Side-chain changes in an antibody Fv designed against a Falsibacillus GTP cyclohydrolase

Target, GTP cyclohydrolase (possibly a single domain): MLIVDLDFKHPNQEMEQIHEQHLKFLKKYYENKTFMTSGPKLSANGGIIVAGNISRARLEEILKEDPYYQNGFMEFRIIEFSSTLVSSDIGVFFQEEIV

Starting Fv: VH: DVQLQESGPSLVKPSQTLSLTCSVTGDIVFLYLWSWIRKFPGNRLEYMGFVFPYGWIAYNPSLKSRISITRDTSKNQYYLDLNSVTTEDTATYYCANTGSGYWGQGTLVTVSA VL: DIVLTQSPATLSVTPGNSVSLSCRASQSVKNFLHWYQQKSHESPRLLIKYATERLSGIPSRFSGSGSGTDFTLSINSVETEDFGMYFCQQSRDDGRTFGGGTKLEIK

Predicted structure:
């Protein structure tokens, strides 16, 4: 399992102009199931992406396709971990409380 | 299909804080850019600020000392607080989604003693 | 603040004729200029973004042109549904100012 920690520069008109291209990038990798879930951080600026069944090296290549990365508006770091315990119902994984 | 709805008081007294909520429903994703805009009597529009989906907020410099924009992504709600209002803040207040180019219906707020 | 000056303030036109609406900026906004329509009792609607990019669902009779300080919204063969207010808006700076608007009305 891979967790991507996204860090963004302060928004400006250039970032705003390419935002739809960023959304198309995310959609592509949701449709092929590379990205499992993502969202904004609640207590800080930035975002999180959760990815599975992909090597770190391939994920780095993918993240560099992001128009925000290519234009220098975004940086990322990847956290790898072993998924040894998993809920039997993956829907519960995305809820506020995990039972 | 995205739906935007502004809510809050229609009447606020001078010197109080004007607080509004933008509620978003439908196939909205947190990744859209959200703006607050107001229309004064006489058809003058003023951009107030926007929320970048990853947490950054930008304000119109003319309002920076009085304005606060916040969000709750778990509720798909965006909030506007405008402090120390005067009768000059009487306007129709809109939230807007930059990605779709559509605005909410707007809510008229009157500032009066 | 970047001032946007729209002209004319009011434009009377017979349906079927074509019109052009002007927006001038006090300093360059590059292509960060957008056009909105607002009909009576409706919220504003974005027509053109970044000077020339028509949004999906906007009729092809609407077109935008210009860059820098001088911008034009053109409406070929005005239809009765087109009457209302038209605003330009710049996003070049954090002020994100609007023009004063042009009222398009039936002649």
């Amino acid at each position: 399992m891979l967790i991507v920690d996204l860090d963004f520069k302060h928004p400006n008109q250039e970032m705003e102009q390419i935002h739809e291209q960023h959304l198309k990038f995310l959609k592509k990798y949701y449709e092929n199931k590379t990205f499992m879930t993502s969202g904004p951080k609640l207590s800080a600026n930035g975002g999180i992406i959760v990815a599975g069944n992909i090597s770190r090296a391939r994920l780095e290549e993918i993240l560099k396709e992001d128009p925000y990365y290519q234009n220098g508006f975004m940086e990322f770091r990847i956290i790898e971990f072993s998924s040894t315990l998993v809920s039997s119902d993956i829907g519960v994984f995305f809820q506020e409380e995990i039972v | 299909d995205v739906q935007l709805q502004e809510s809050g008081p229609s009447l606020v007294k001078p010197s109080q804080t004007l607080s509004l909520t933008c509620s978003v429903t439908g196939d909205i994703v947190f990744l859209y850019l959200w703006s607050w805009i107001r229309k004064f009597p006489g058809n003058r529009l003023e951009y107030m600020g926007f929320v970048f989906p990853y947490g950054w907020i930008a304000y119109n410099p003319s309002l920076k000392s009085r304005i606060s924009i916040t969000r709750d992504t778990s509720k798909n709600q965006y909030y506007l607080d405008l402090n120390s209002v005067t009768t000059e803040d009487t306007a129709t207040y809109y939230c807007a989604n930059t990605g779709s180019g559509y605005w909410g219906q707007g809510t008229l707020v009157t500032v009066s003693a | 603040d970047i001032v946007l000056t729209q002209s004319p303030a009011t434009l009377s036109v017979t349906p079927g004729n074509s019109v052009s609406l002007s927006c001038r900026a006090s300093q360059s906004v590059k292509n960060f200029l957008h056009w909105y329509q607002q009909k009576s009792h409706e919220s504003p609607r974005l027509l053109i973004k970044y000077a020339t990019e028509r949004l999906s669902g906007i009729p092809s009779r609407f077109s935008g042109s210009g860059s820098g300080t001088d911008f034009t919204l053109s409406i070929n063969s005005v239809e009765t549904e087109d009457f209302g207010m038209y605003f330009c808006q710049q996003s070049r700076d954090d002020g994100r100012t609007f023009g004063g608007g042009t009222k398009l009305e039936i002649k």

The site centres on a helical stretch of the target from Gln13 to Leu23, which presents acidic Glu16 and Glu20 alongside Gln17 and His19. Phe8, Pro11, Pro40 and Tyr68 offer nonpolar surface nearby. In the starting design, the heavy chain (HC) covers this surface and His19, while the light chain (LC) meets Gln13, Glu16, Gln17 and Glu20. Binder residues carry an HC or LC prefix, and unprefixed residues belong to the target. Numbering is sequential along each chain and follows no antibody scheme.

All structures and binding outcomes here are computed, and none has been measured. Each candidate is made from and compared with the template, the best design up to that point.

1. HC Tyr32→Phe with HC Leu33→Val has no appreciable effect on predicted binding. Both lie in CDR-H1. HC Phe32 keeps the tyrosine's contact with Leu23 and adds His19, while HC Val33 stays against Glu16 but no longer reaches His19. The tyrosine hydroxyl appears dispensable, although a gain at one position could mask a loss at the other. The template is unchanged.

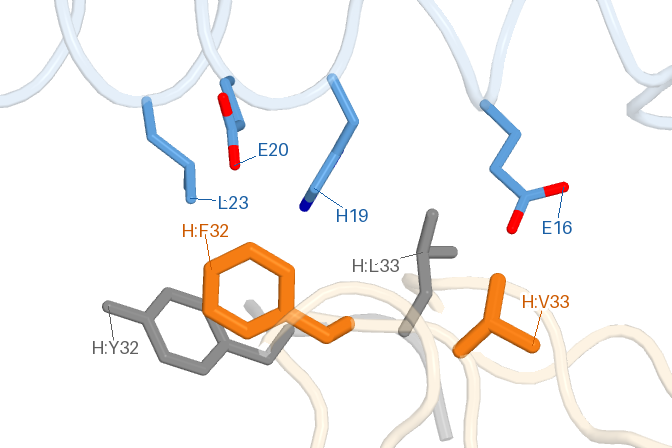
HC Tyr32→Phe and HC Leu33→Val near Glu16, His19, Glu20 and Leu23, with old side chains gray, new ones orange and target residues blue. Each close-up shows one of several predicted models, with close polar atoms joined by dashes; only those that persist from model to model count as bonds in the text.

2. Once HC Phe52→Asp and LC Phe32→His are made, the binder is predicted to grip the target far more loosely than the template does. In the template, HC Phe52 of CDR-H2 rests against Phe8, Pro11, Met15 and Tyr68, and LC Phe32 of CDR-L1 lies on Gln13 and Gln17. The candidate yields no reliable arrangement of the complex, so its contacts are unknown. Putting a carboxylate on a nonpolar patch is a plausible cost, but the histidine may also contribute. Both phenylalanines stay.

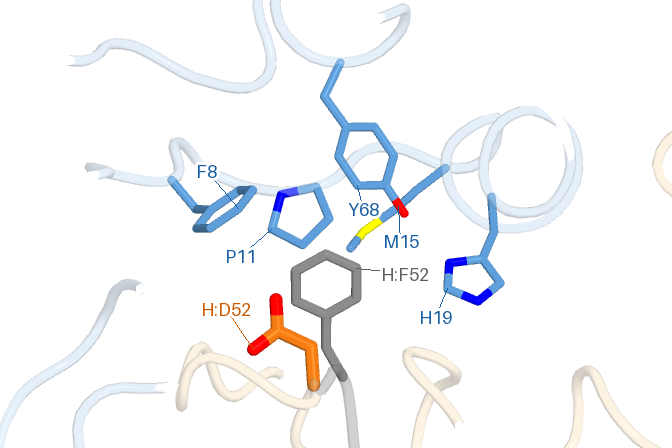
HC Phe52→Asp, shown with Phe8, Pro11, Met15, His19 and Tyr68.

3. After HC Pro53→Leu and LC Arg92→Asn, the binder shows a predicted gain in affinity over the template. HC Leu53 in CDR-H2 meets Pro40, whereas the proline lay against His19. LC Asn92 in CDR-L3 only grazes Gln13, without the backbone hydrogen bond the arginine made. Elsewhere, HC Tyr32 gains His19 and HC Trp56 gains Asn12, while HC Leu31 loses its backbone bond to His19, HC Phe52 leaves Pro11 and HC Tyr54 packs less against His22. A longer aliphatic side chain may suit the surface around Pro40, but these mixed exchanges do not settle the cause. This candidate becomes the template.

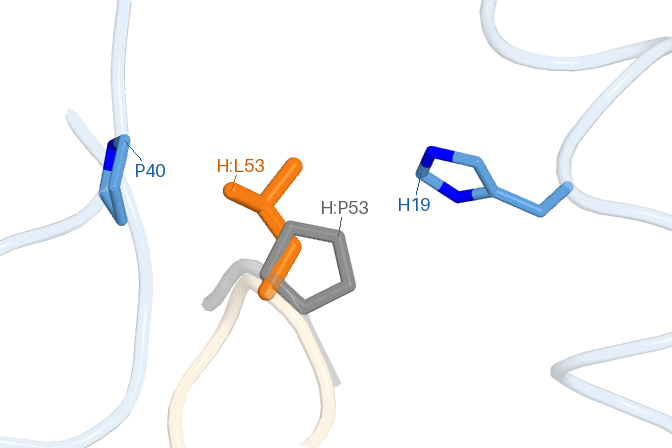
HC Pro53→Leu, shown with His19 and Pro40.

4. As a result of HC Tyr32→Arg and LC Phe32→Leu, predicted affinity toward the target is lost. HC Arg32 still contacts His19 but finds no salt bridge. LC Leu32 touches only Gln17, whereas the phenylalanine spanned Gln13, Glu14 and Gln17. A flat ring probably covers these long polar side chains better than a branched group can. Neither change is kept.

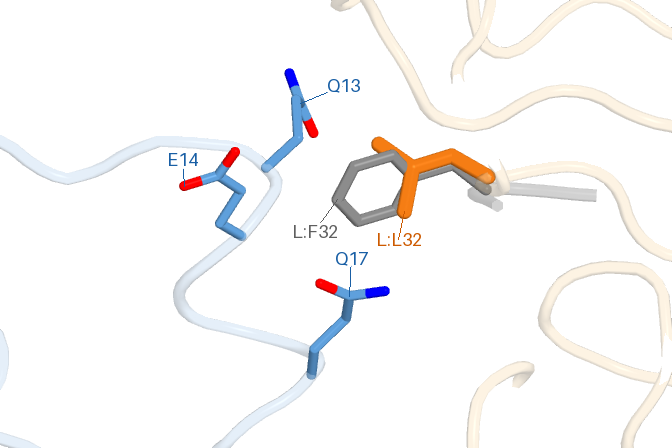
LC Phe32→Leu, shown with Gln13, Glu14 and Gln17.

5. For HC Tyr32→Ile with LC Ser91→Glu, the model expects binding to fall sharply. HC Ile32 keeps His19 and adds Glu16. LC Glu91 in CDR-L3 packs against Gln13 and makes a backbone hydrogen bond to it, where the serine made only glancing contact, but it also brings a negative charge close to Glu16. The salt bridge from LC Lys49 to Glu20 disappears. Repulsion on this acidic face may outweigh the new contacts, which include HC Phe52 and HC Trp56 against Phe8. The template stands.

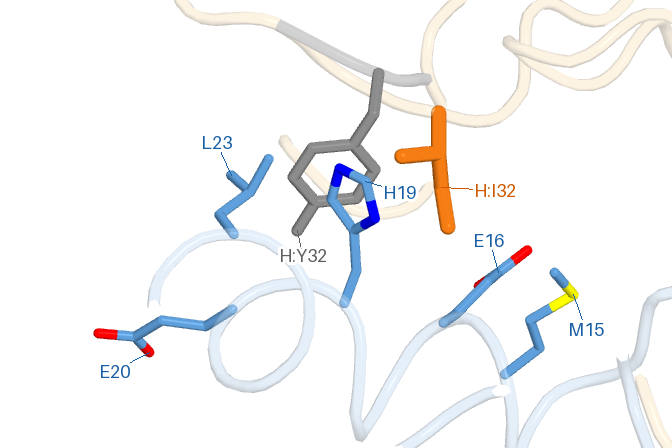
HC Tyr32→Ile, shown with Met15, Glu16, His19, Glu20 and Leu23.

6. The HC Tyr54→Ala, HC Ser100→Arg variant, set against the template, is predicted to be a stronger binder. HC Tyr54 in CDR-H2 was extensively engaged, lying against Phe8, Pro40, Gly46 and Gly47 and hydrogen bonding to His22 and the Gly46 backbone. The alanine merely brushes residues Lys41 to Asn45. In CDR-H3, HC Arg100 forms a salt bridge with Glu20, where the serine had no lasting contact. The binder also shifts on the target: HC Phe30 trades Leu23 for Pro40 and Leu42, HC Leu31 regains its bond to His19, HC Tyr32 leaves His19 and HC Phe52 leaves Met15. The new charge pair is a likely benefit, and removing the ring may permit the shift. Both changes enter the template.

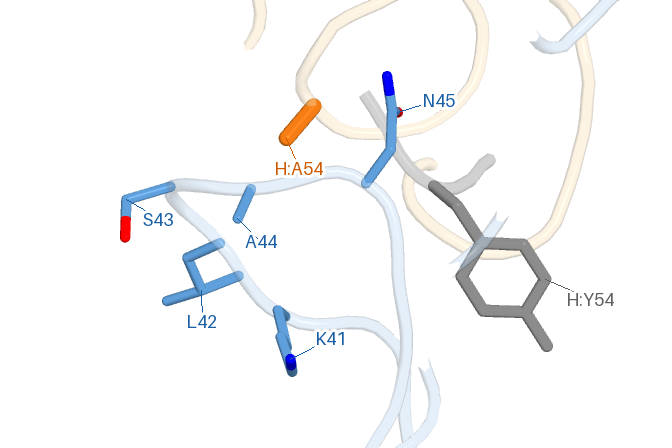
HC Tyr54→Ala beside Lys41, Leu42, Ser43, Ala44 and Asn45, with the earlier binder superimposed on the new pose.

7. HC Tyr32→Gln with LC Tyr50→Trp weakens predicted binding. The tyrosine at HC 32 now lies against Leu23, and glutamine only skims that region. LC Trp50 in CDR-L2 keeps Gln17 and adds Glu16. LC Asn92 loses the backbone bond to Gln13 that it has in this template, although LC Asp94 gains a hydrogen bond there. With the phenylalanine, arginine and isoleucine results, this suggests that HC 32 prefers an aromatic ring. The changes are dropped.

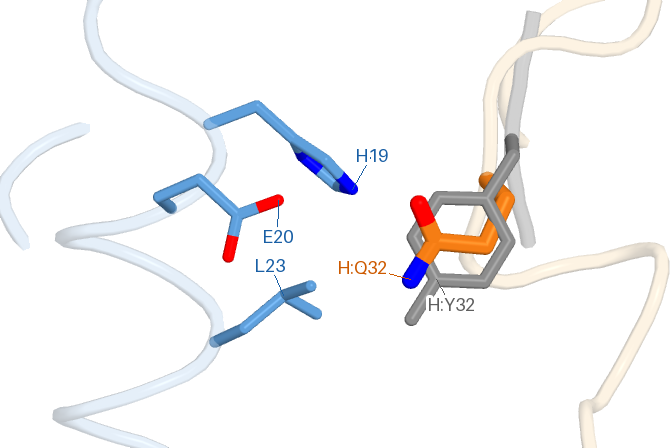
HC Tyr32→Gln, shown with His19, Glu20 and Leu23.

8. Once HC Leu33→Met and LC Asn92→Phe are made, the binder is expected to hold the target more loosely than the template does. The methionine contacts Glu16 as the leucine did, and LC Phe92 retains the backbone bond to Gln13. These unchanged contacts do not explain the loss, and the template is retained.

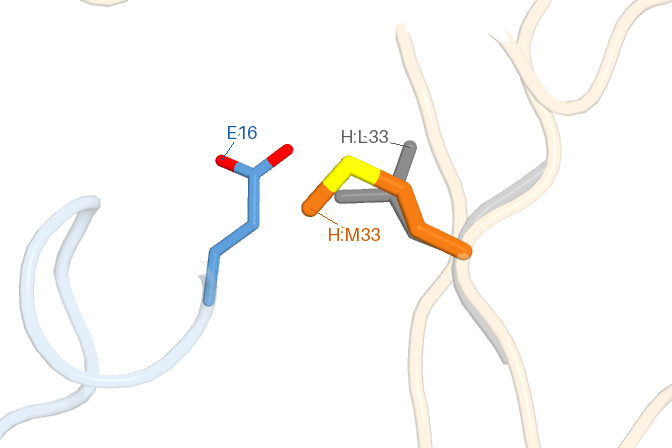
HC Leu33→Met, shown with Glu16.

9. After HC Leu33→Tyr and HC Phe52→Leu, the binder shows a large predicted loss in affinity. The template places HC Leu33 against Glu16 and HC Phe52 against His19, but the candidate cannot be positioned with confidence. Tyrosine may be too bulky at HC 33. Leucine preserves the nonpolar character of HC 52, so if that position contributes, as it may have with aspartate, the ring itself could matter. Neither change is carried forward.

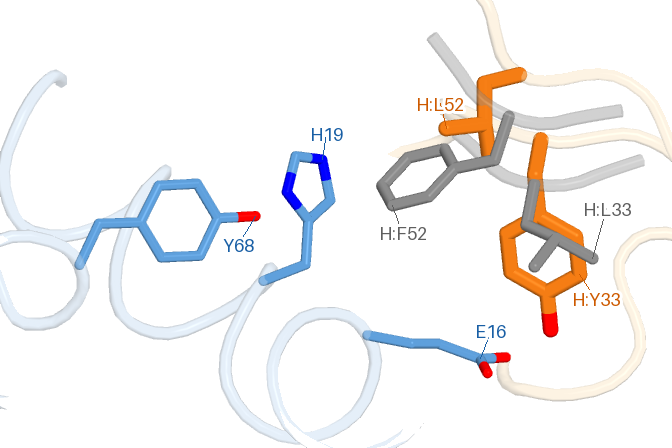
HC Phe52→Leu and HC Leu33→Tyr near Glu16, His19 and Tyr68, with the variant superimposed on the template's pose.

10. As a result of HC Leu31→Ile and LC Tyr50→Asp, modelled affinity declines. HC Ile31 in CDR-H1 keeps the backbone bond to His19 and adds Leu23 and Pro40. LC Asp50 stays against Gln17 and now hydrogen bonds to it. The contacts look richer and so do not account for the result. Trading a ring for a carboxylate near an acidic helix is one possible cost. The template stays.

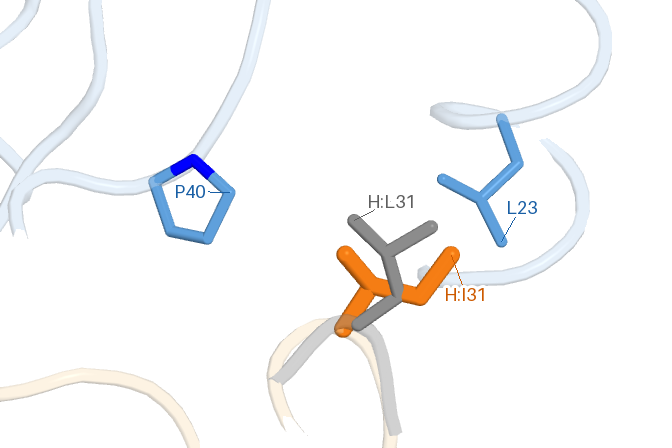
HC Leu31→Ile, shown with Leu23 and Pro40.

11. For HC Arg100→Thr with LC Ser91→Thr, the model expects binding to fall. HC Thr100, like the original serine, makes no persistent contact, and the salt bridge to Glu20 is gone. LC Thr91 grazes Gln13 much as serine does. HC Phe52 gains Met15 and HC Leu53 gains Tyr68, while HC Phe30 leaves Leu42. The lost charge pair is the simplest explanation, consistent with candidate 6, though neither candidate isolates it. The template keeps both residues.

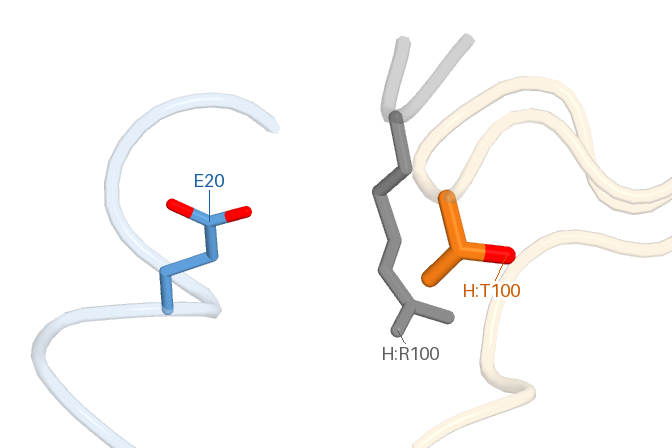
HC Arg100→Thr, shown with Glu20.

12. The LC Phe32→Trp, LC Glu53→Arg variant is a weaker predicted binder than the template. Tryptophan covers the same Gln13, Glu14 and Gln17 as phenylalanine. LC Arg53 in CDR-L2 replaces a residue with no regular contact, but only brushes Gln17. The template's salt bridge from LC Lys30 to Glu14 is lost, perhaps disturbed by the larger ring nearby. Added positive charge seems to offer little without an acidic partner in reach. Neither change is adopted.

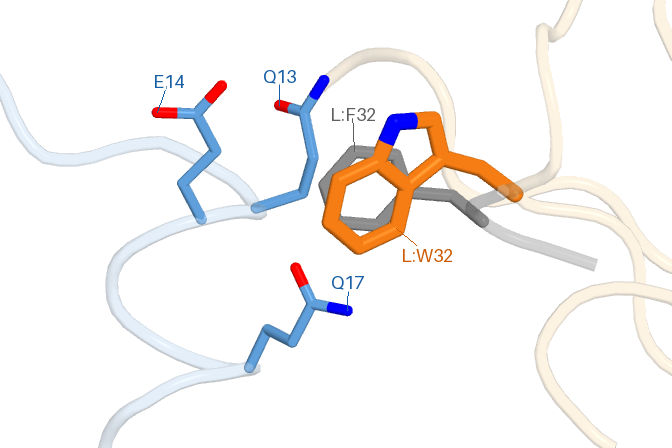
LC Phe32→Trp, shown with Gln13, Glu14 and Gln17.

13. HC Leu31→Tyr with LC Tyr50→Thr greatly weakens predicted binding. HC Tyr31 keeps the backbone bond to His19 and adds Leu23, but LC Thr50 largely gives up the tyrosine's contact with Gln17. Both LC Lys30 and LC Phe32 lose Glu14. New contacts to Gln13 from HC Trp56 and LC Asp94 apparently do not compensate for the reduced light-chain coverage, and the ring at HC 31 may carry its own cost. The template is unchanged.

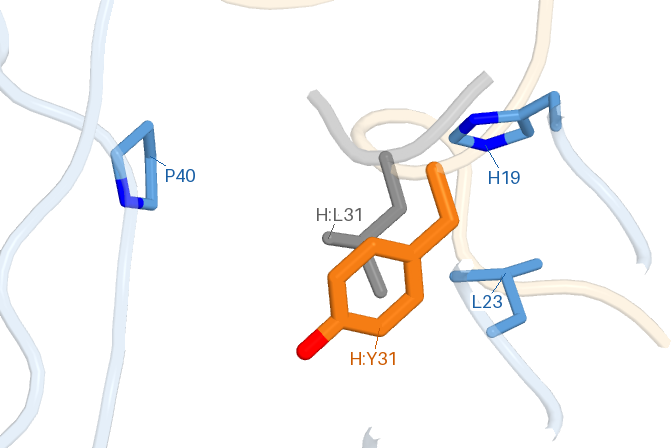
HC Leu31→Tyr, shown with His19, Leu23 and Pro40.

14. Once HC Leu53→Ile and LC Asp93→Thr are made, the binder is predicted to grip the target more tightly than the template does. HC Leu53 lies against Phe8 in the template, whereas the isoleucine meets Met15 and Tyr68. HC Ala54 now settles on Phe8 and Pro11, and HC Trp56 gains Gln13, while HC Phe30 leaves Leu42. The β-branched side chain may seat CDR-H2 better on the nonpolar patch. LC 93 in CDR-L3 has no sustained contact as either residue, though removing its negative charge could help near an acidic surface. This candidate becomes the template.

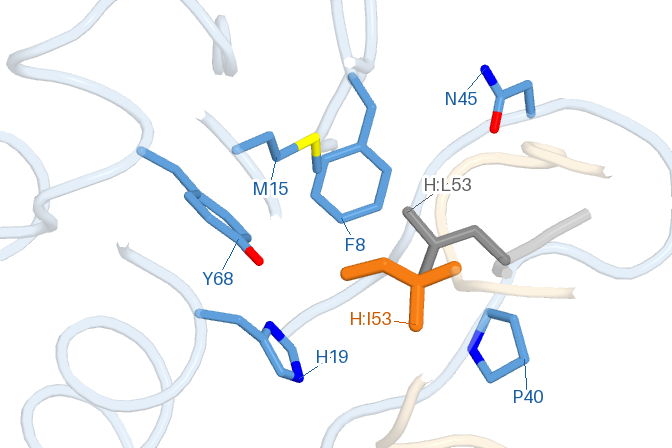
HC Leu53→Ile, shown with Phe8, Met15, His19, Pro40, Asn45 and Tyr68.

15. After HC Leu31→Asn and LC Asn92→Glu, the binder shows a predicted loss in affinity. HC Asn31 preserves the backbone bond to His19, and LC Glu92 preserves the backbone and side-chain bonds to Gln13. However, LC Lys30 loses its salt bridge with Glu14. The added carboxylate may compete for that lysine or repel the helix, but this is uncertain. The changes are not kept.

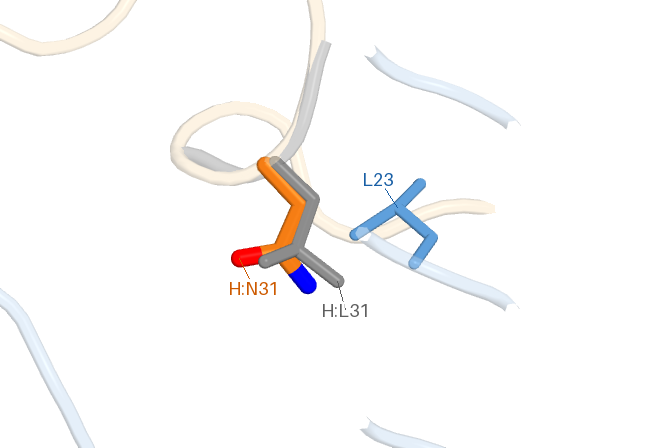
HC Leu31→Asn, shown with Leu23.

16. As a result of HC Leu31→Tyr and HC Leu33→Phe, much predicted affinity is lost. The two positions keep their respective contacts with His19 and Glu16. In CDR-H2, however, HC Phe52 trades Glu16 for Met15, HC Ala54 leaves Pro11 and HC Trp56 leaves Gln13. Bulky rings in CDR-H1 may displace the neighbouring loop, which would fit the large losses in candidates 9 and 13. The template stands.

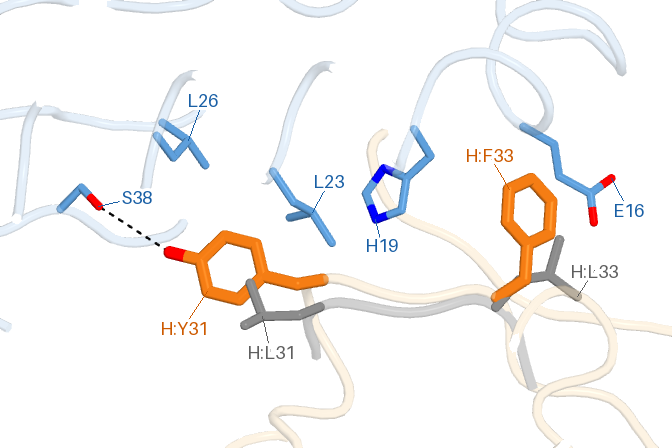
HC Leu31→Tyr and HC Leu33→Phe, shown with Glu16, His19, Leu23, Leu26 and Ser38.

The best design overall is candidate 14, which carries HC Pro53→Ile, HC Tyr54→Ala, HC Ser100→Arg, LC Arg92→Asn and LC Asp93→Thr. It is predicted to bind far better than the starting Fv, with moderate confidence in the modelled interface.

Final Fv: VH: DVQLQESGPSLVKPSQTLSLTCSVTGDIVFLYLWSWIRKFPGNRLEYMGFVFIAGWIAYNPSLKSRISITRDTSKNQYYLDLNSVTTEDTATYYCANTGRGYWGQGTLVTVSA VL: DIVLTQSPATLSVTPGNSVSLSCRASQSVKNFLHWYQQKSHESPRLLIKYATERLSGIPSRFSGSGSGTDFTLSINSVETEDFGMYFCQQSNTDGRTFGGGTKLEIK

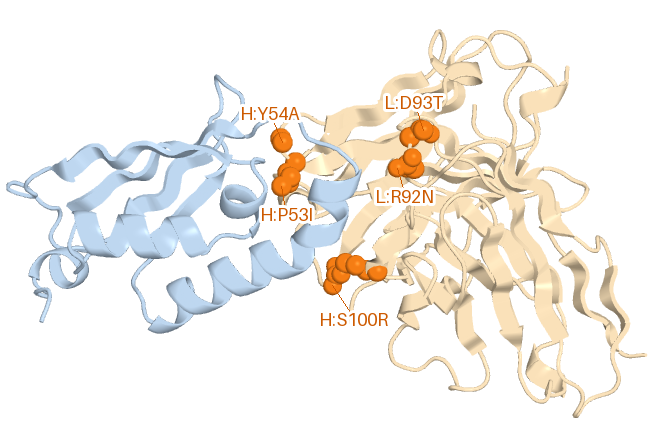
The final complex, with the target pale blue, the binder pale orange and side chains that differ from the start as orange spheres.

Because every candidate pairs two changes, preferences at single positions remain inferences. The predictions favor positive residues placed to pair with the acidic helix: LC Lys30 with Glu14, LC Arg96 with Glu16 and HC Arg100 with Glu20. They favor keeping the rings of LC Phe32 and LC Tyr50 over Gln17, HC Phe52 against Glu16 and His19, and tyrosine or phenylalanine at HC 32 beside Leu23, with neutral LC Asn92 bonding to Gln13.

On the nonpolar surface, the favored arrangement is branched HC Ile53 against Met15 and Tyr68 and small HC Ala54 against Phe8 and Pro11, flanked by HC Trp56 on Pro11 to Gln13 and HC Phe30 on Pro40. Leucine is favored at HC 31, whose backbone bonds to His19, and leucine or possibly valine at HC 33. The predictions argue against aromatic residues at those two positions, tryptophan in place of the light-chain rings, and new carboxylates facing the site, even where they add a hydrogen bond.